Side-chain swaps in an antibody Fv against an ICAM-3-like protein

The starting design is an antibody Fv that sits against the strands and adjoining loops of an intercellular adhesion molecule 3-like protein from Pelecaniformes.

Target: RPVPCRVSISPQEPTVEFGTSLLLNCTSTCRNYSQLNWEVSTTKMGTRGPGWVSLNIPNVTDWSLKIHCFGIFGAQRDISTTILRAY

Starting design: VH: QVHLVQSGSELKKPGASVKVSCKASGYSSDSNFVKWVRQAPGQGLEWMGWILPNDSVNAYAQGFTGRFVFSLDTSVDTAFLEISSLKTEDTGIYYCATNYDDDDDDVQSFFLSLKVWGRGTLVTVSS VL: QSVLTQPPSASGTPGQSVNISCSGSSSNDDFLFVYWYQQLPGTAPKLLIYRDDNRPSGVPDRFSGSKSDTSASLAISGLRSEDEADYYCATTDAENFDTLFGGGTKLTVL

Here is the predicted structure of the unmutated complex.
Amino acid sequence: RPVPCRVSISPQEPTVEFGTSLLLNCTSTCRNYSQLNWEVSTTKMGTRGPGWVSLNIPNVTDWSLKIHCFGIFGAQRDISTTILRAY
Amino acid sequence: QVHLVQSGSELKKPGASVKVSCKASGYSSDSNFVKWVRQAPGQGLEWMGWILPNDSVNAYAQGFTGRFVFSLDTSVDTAFLEISSLKTEDTGIYYCATNYDDDDDDVQSFFLSLKVWGRGTLVTVSS
Amino acid sequence: QSVLTQPPSASGTPGQSVNISCSGSSSNDDFLFVYWYQQLPGTAPKLLIYRDDNRPSGVPDRFSGSKSDTSASLAISGLRSEDEADYYCATTDAENFDTLFGGGTKLTVL
């Protein structure tokens, strides 16, 4: 029986010193997605490769930031959500 | 710059069909959804669903799973909405919209937003 | 499914500020990001605020968005007669990726 496709964010509980940078990664268990993308409230940079997309936040100025990664796999969709916390 | 050009107004009788077009220009078609929104006269915006061009993947909101068909012709960058067995309550303005990403970041999308809108196509269904 | 609730109308005088609220029928945890759209009379809607509090290029800074645990808000400062329009909040259903529109708020500038 085929296993559903999933996305996941690493680190799962991201923390960062205020004013510094953080790199996150989103990975997919499947390679045949039509979309694998971030959704975050601030503009960011990143790179992508087979089954993954990174997010670089170069100057964190939010104490708390909600971050989503989503994938579209034909009719199936998946989303992973985390909260970046600054200290 | 992305621009969406919709077909002109339609006047139809109940039971007929209509096909509304939405032509894109300046559009990177592989990663951009075409989204459809209805607005009945004097009413708010009503979500209909979307189509993603490169995989013929689509989704219809509840209430739009029968008589409403989204399609795409990528050779002319044109999306279509076809409504069959028209009813008077189908009268309204039908908008197409897309999730063009203006953040310059190819790892983030406006999947959840309606950045660029067509002018809308008025469909009037009356006996 | 959650229904986004907006006041049906709001009003202000030129130069004043107004806030338009947007809340769901369940907790704010059901909301992904909130978007705001402006619809001037006889025109297509226009994206005004994306991802809670961001403005697209060309939207004046007198328009601002915010979100709390219980609601989202669109603030318009320095009201002008051209701000008279319908305003819609929207979010995304995380399960089906459907857009959920609020009922709209008709803003009158008196």

Numbering is sequential along each chain. The heavy chain reaches target Gln35, Phe70 and Ile72, while the light chain covers target Glu39 to Ser41, His68 and Ile79. Each trial is compared with the parent, the best design so far. All structures and binding effects are model predictions, and experiments might show otherwise.

Trial 1. The heavy-chain swaps are Ser109Gly, Phe111Ile and Leu112Arg. Ser109 grazes target Trp38 and Glu39, Phe111 rests on target Phe70, and Leu112 on target Glu39. This variant is predicted to underperform the parent. No reliable pose emerges, but losing an aromatic contact and introducing a charge beside it are plausible costs.

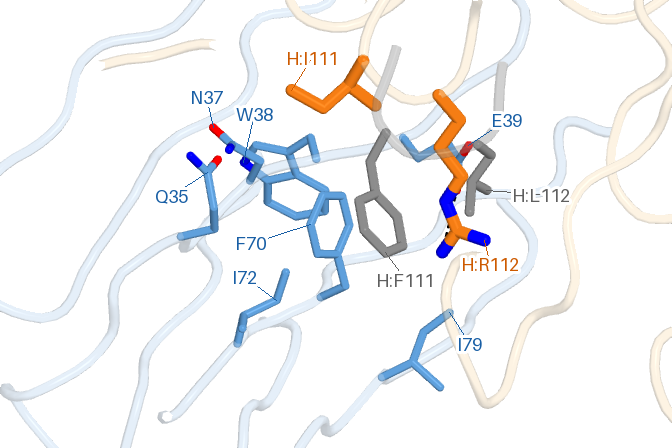
Heavy-chain Phe111Ile and Leu112Arg near target Glu39 and Phe70, with old side chains gray, new ones orange and target residues blue. Dashes in these pictures mark polar contacts in a single prediction; a bond that most other predictions lack is treated as absent in the text.

Trial 2. Heavy-chain Leu52Lys accompanies light-chain Arg51Glu and Phe97Trp. Leu52 touches target Gln35, Arg51 lies along target Glu39 to Ser41, and Phe97 meets target Phe70 and Arg77. Predicted affinity falls sharply. The pose is uncertain, though Glu51 might be repelled by target Glu39.

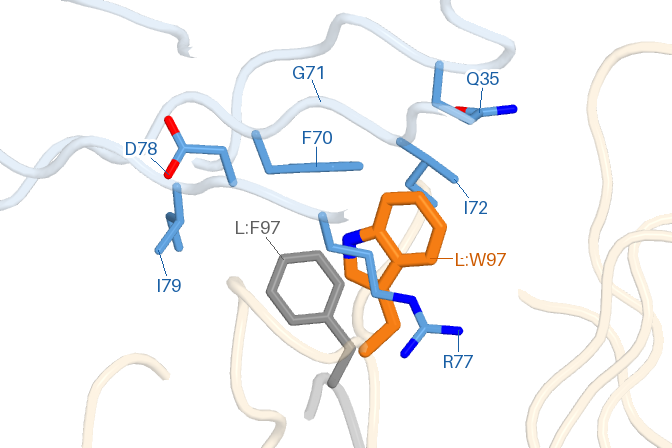
Light-chain Phe97Trp, laid onto the parent's pose, near target Phe70, Arg77 and Ile79.

Trial 3. Heavy-chain Asn58Gln and Val107Gln alter a residue brushing target Arg77 and one packed against target Trp38 and Gly46. The swaps leave modelled binding about as it is. Gln58 still brushes target Arg77 and Gln107 only skims target Thr42, so the valine's packing seems dispensable.

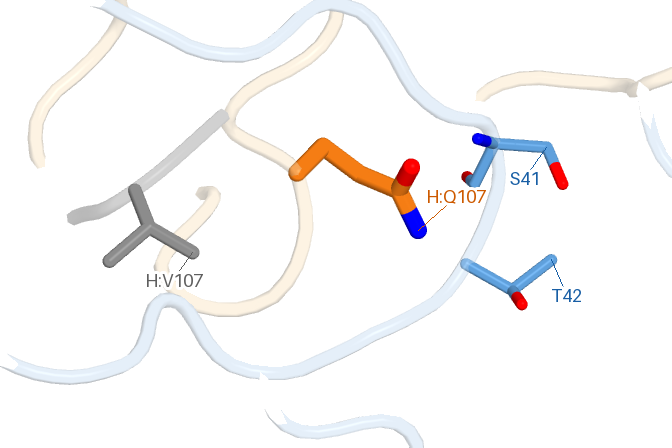
Heavy-chain Val107Gln near target Ser41 and Thr42, with the parent laid onto the new pose.

Trial 4. The heavy chain takes Asp55Leu, Val57Ile and Phe111Ile. Asp55 has no lasting contact, Val57 lies on target Gly74, and Phe111 on target Phe70. The variant behaves as a severely compromised binder in the model, which cannot place it confidently. Phe111Ile has now appeared in two losses, suggesting, without isolating, a need for the ring.

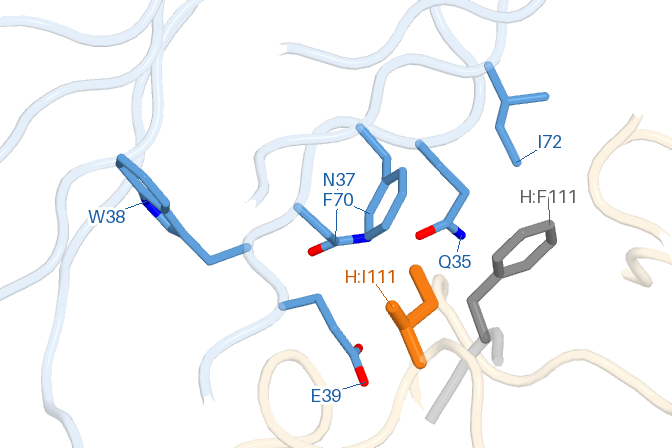
Heavy-chain Phe111Ile near target Asn37, Phe70 and Ile72.

Trial 5. Light-chain Phe33Arg and Phe97Ile replace two rings, one covering target Glu39 to Ser41 and His68, the other target Phe70 and Arg77. This design is expected to bind far more weakly than the parent. There is no dependable pose to inspect, but neither replacement offers such a broad packing face.

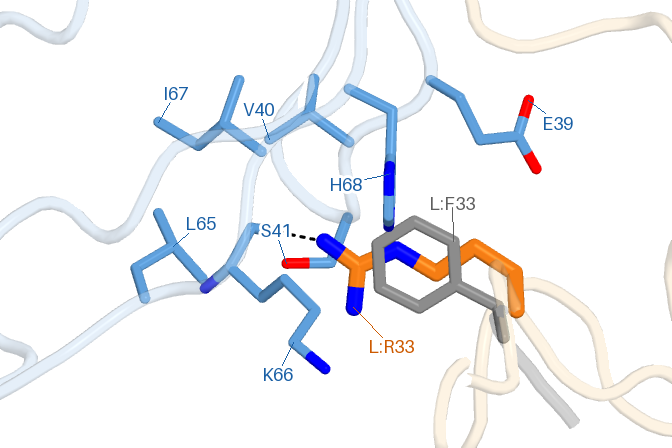
Light-chain Phe33Arg near target Glu39, Lys66 and His68.

Trial 6. Heavy-chain Asp103Gln and Ser109Val join light-chain Arg51Lys. Asp103 makes no steady contact, Ser109 grazes target Trp38 and Glu39, and Arg51 hydrogen-bonds to the target Val40 backbone. Computed affinity is roughly maintained. Lys51 keeps that bond and forms a salt bridge with target Glu39, while Val109 meets target Val40. Either positive side chain apparently serves at light-chain 51.

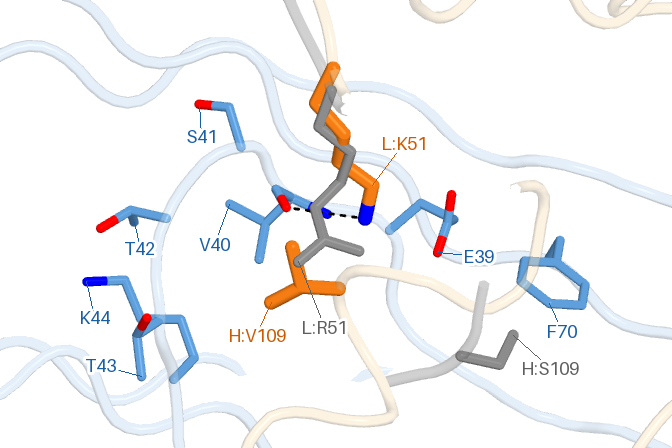
Light-chain Arg51Lys and heavy-chain Ser109Val beside target Glu39, Val40 and Ser41.

Trial 7. The light chain receives Phe33Tyr, Glu95Lys and Asn96Thr. Phe33 covers target Glu39 to Ser41 and His68, Glu95 has no steady partner, and Asn96 brushes target Arg77. These swaps greatly strengthen predicted binding, and the variant becomes the parent. Tyr33 hydrogen-bonds to the backbone of target Glu39 and Lys66, Thr96 makes a backbone hydrogen bond with target Arg77, and Lys95 barely reaches it. Heavy-chain Phe111 and Leu112 gain backbone bonds to target Glu39, though light-chain Asn54 loses its bond to target Ser41. Better overall seating may explain the gain.

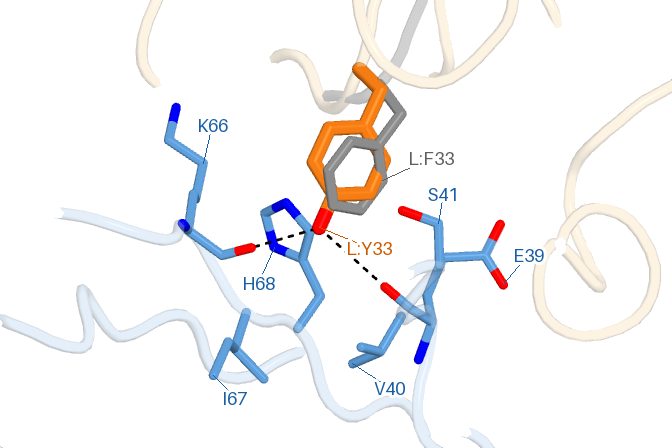
Light-chain Phe33Tyr near target Glu39, Lys66 and His68.

Trial 8. The heavy-chain swaps are Leu52Gly, Asp105Gly and Ser109Met. Leu52 packs against target Gln35, while Asp105 skims target Lys44 and Ser109 rests on it. The model finds a much poorer binder. Neither glycine holds a contact, and Met109 only grazes target Glu39. Lost packing and looser loops are likely contributors.

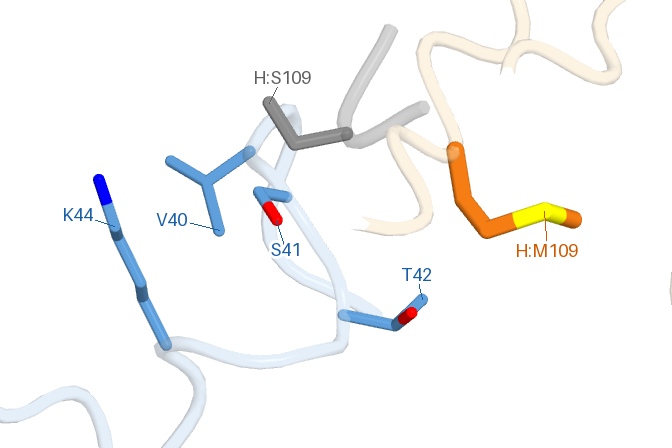
Heavy-chain Ser109Met near target Val40, Thr42 and Lys44.

Trial 9. Heavy-chain Leu52Phe, Asp105Leu and Leu112Arg change residues touching target Gln35, Lys44, and Glu39 with Phe70, respectively. The variant is predicted to fall far short of the parent. Phe52 reaches target Ser34 and Gln35, but the pose shifts and heavy-chain 111 and 112 lose their backbone bonds to target Glu39. Arg112 hardly touches that glutamate despite its opposite charge, suggesting that this position favors hydrophobic packing.

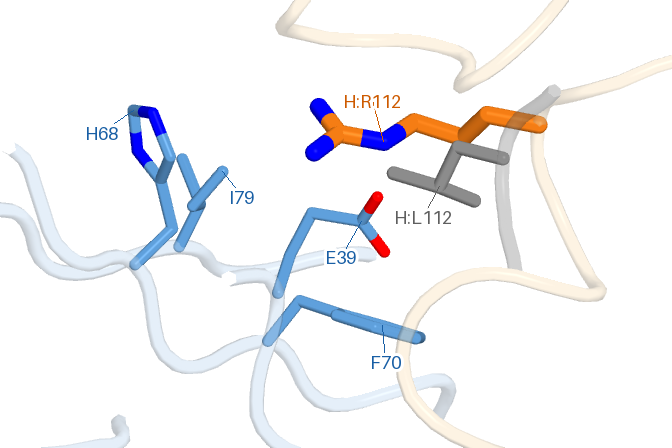
Heavy-chain Leu112Arg near target Glu39, His68 and Phe70.

Trial 10. Heavy-chain Leu52Ile and Asp105Ser come with light-chain Ala94Lys. Leu52 sits on target Gln35, Asp105 skims target Lys44, and Ala94 skims target Ile79. Predicted affinity increases, making this the new parent. Ile52 spans target Gln35 and Ile72, Ser105 has no steady contact, and Lys94 lies along target Ile79 and hydrogen-bonds to target Thr81. Heavy-chain Phe33 also gains target Phe70, so closer hydrophobic packing may help, although no swap is isolated.

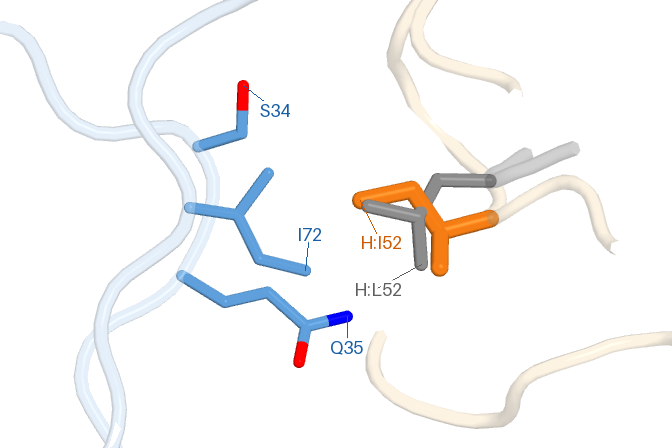
Heavy-chain Leu52Ile beside target Ser34, Gln35 and Ile72.

Trial 11. The heavy chain takes Ser31Thr, Phe33Tyr and Ser109Asn. Ser31 makes a backbone hydrogen bond with target Gln35, Phe33 packs against target Phe70 and Ile72, and Ser109 brushes target Ser41 and Thr42. The swaps greatly weaken modelled binding. Tyr33 bonds to target Gln35, but Thr31 loses contact, the pose moves, and heavy-chain Trp50, Ile52 and Val57 lose packing. The added hydroxyl may be accommodated only at its neighbors' expense.

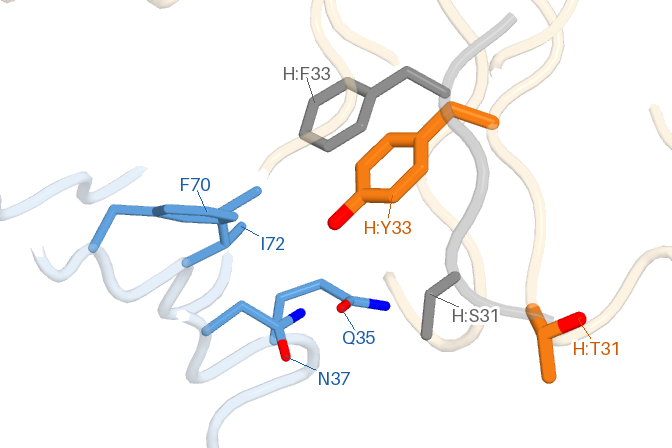
Heavy-chain Phe33Tyr and Ser31Thr near target Gln35, Phe70 and Ile72.

Trial 12. Heavy-chain Ser109Glu joins light-chain Thr96Glu and Phe97Met. Ser109 brushes target Ser41 and Thr42, Thr96 now only brushes target Arg77, and Phe97 contacts target Phe70, Ile72, Arg77 and Ile79. The variant is computed to be a weaker binder. Yet Glu96 forms a salt bridge with target Arg77 and Met97 keeps the ring's partners, so the contacts do not explain the loss.

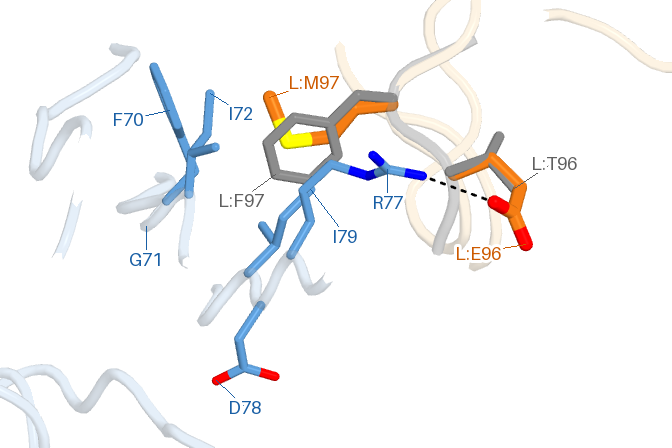
Light-chain Phe97Met and Thr96Glu near target Phe70, Arg77 and Ile79.

Trial 13. Heavy-chain Phe33Val and Ile52Leu alter two residues sharing target Ile72, with Phe33 also on target Phe70 and Ile52 on target Gln35. This design is predicted to underperform the parent badly. Val33 loses contact, Leu52 barely reaches the target, and the shifted pose lacks the heavy-chain backbone bonds to target Glu39. Since leucine served in earlier parents, the missing ring is the likelier cause.

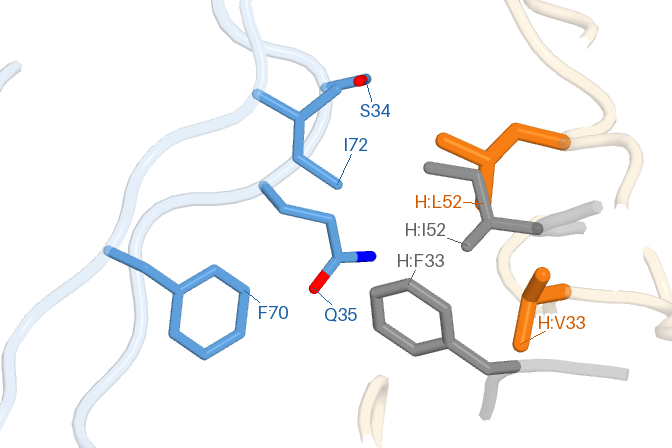
Heavy-chain Ile52Leu and Phe33Val near target Gln35, Phe70 and Ile72.

Trial 14. Heavy-chain Leu112Phe is paired with light-chain Tyr33Phe. Leu112 packs against target Glu39 and bonds to it through the backbone, while Tyr33 touches target Glu39 and His68 and bonds to the target Lys66 backbone. Expected affinity rises, and both swaps carry forward. In a shifted pose, Phe112 covers target Glu39 and Phe70, light-chain Phe33 regains target Val40 and Ser41, and heavy-chain Phe111 adds target Gln35 and Ile72. Broader aromatic packing seems to outweigh the lost hydrogen bonds and some packing surrendered elsewhere.

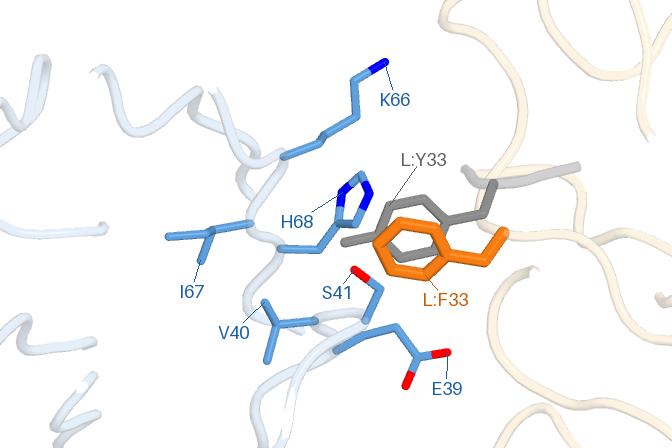
Light-chain Tyr33Phe near target Glu39, Ser41, Lys66 and His68.

Trial 15. The heavy-chain swaps are Asp104Ser, Asp106Pro and Gln108Thr. Neither aspartate holds a contact, whereas Gln108 bonds to the target Val40 backbone and rests on target Lys44. Predicted binding stays essentially unchanged. Pro106 meets target Met45 and Arg48, and Thr108 meets target Trp38, perhaps trading one set of contacts for an equivalent one.

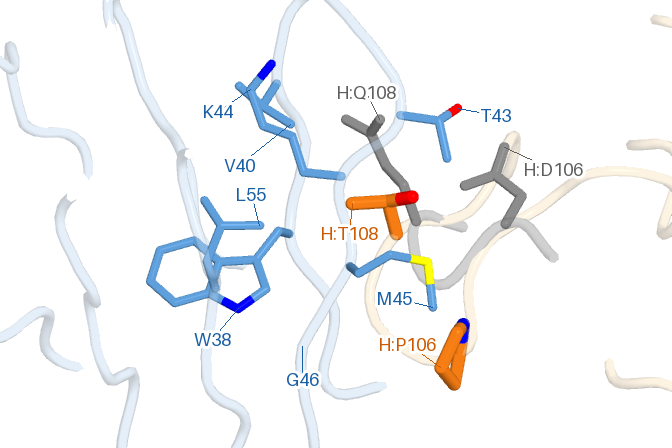
Heavy-chain Gln108Thr and Asp106Pro near target Trp38, Lys44 and Met45.

Trial 16. Heavy-chain Asp103Glu accompanies light-chain Phe31Tyr and Lys94Ala. Only Lys94 engages the target, at Ile79 and Thr81. The variant behaves as the parent's equal in the model. Ala94 merely skims target Ile79 and the other new residues make no steady contact, so the lysine's hydrogen bond appears to add little.

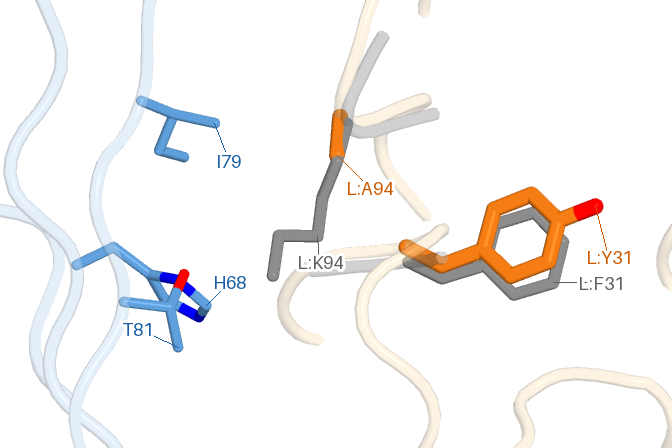
Light-chain Lys94Ala and Phe31Tyr near target His68, Ile79 and Thr81.

The best design comes from trial 14 and is predicted to bind far better than the start, with a confidently modelled interface. It carries heavy-chain Leu52Ile, Asp105Ser and Leu112Phe, and light-chain Ala94Lys, Glu95Lys and Asn96Thr.

Final design: VH: QVHLVQSGSELKKPGASVKVSCKASGYSSDSNFVKWVRQAPGQGLEWMGWIIPNDSVNAYAQGFTGRFVFSLDTSVDTAFLEISSLKTEDTGIYYCATNYDDDDSDVQSFFFSLKVWGRGTLVTVSS VL: QSVLTQPPSASGTPGQSVNISCSGSSSNDDFLFVYWYQQLPGTAPKLLIYRDDNRPSGVPDRFSGSKSDTSASLAISGLRSEDEADYYCATTDKKTFDTLFGGGTKLTVL

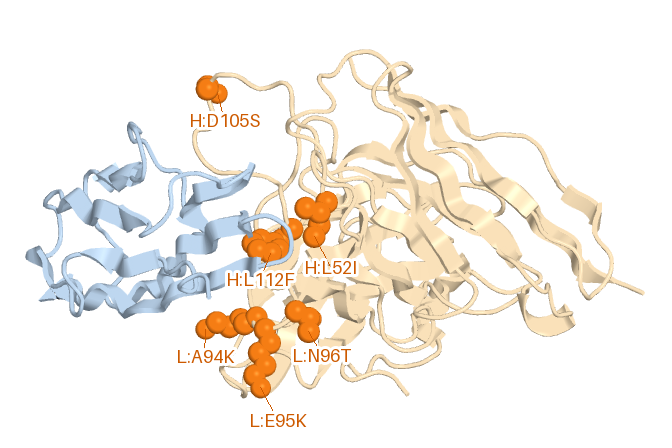
The final complex, with the target pale blue, the binder pale orange and side chains that differ from the start as orange spheres.

The predictions favor aromatic cover over target Phe70 and Ile72, supplied by phenylalanines at heavy-chain 33, 111 and 112 and light-chain 97, with a medium-sized aliphatic residue at heavy-chain 52. Around target Glu39 they favor a ring at light-chain 33 and a positive charge at light-chain 51, alongside the hydrogen bond from light-chain Tyr35. Light-chain Lys95 and Thr96, near target Arg77, persist from the largest gain, though their separate effects are unknown. Heavy-chain 103, 104 and 106 to 108 and light-chain 94 appear tolerant.

With the caution that every swap came in a group, the predictions argue against replacing the central rings with non-aromatic side chains, adding a hydroxyl at heavy-chain 33, placing arginine at heavy-chain 112, or putting an acid at light-chain 51. An extra salt bridge or hydrogen bond does not reliably improve predicted binding, so the packing is the first thing to preserve.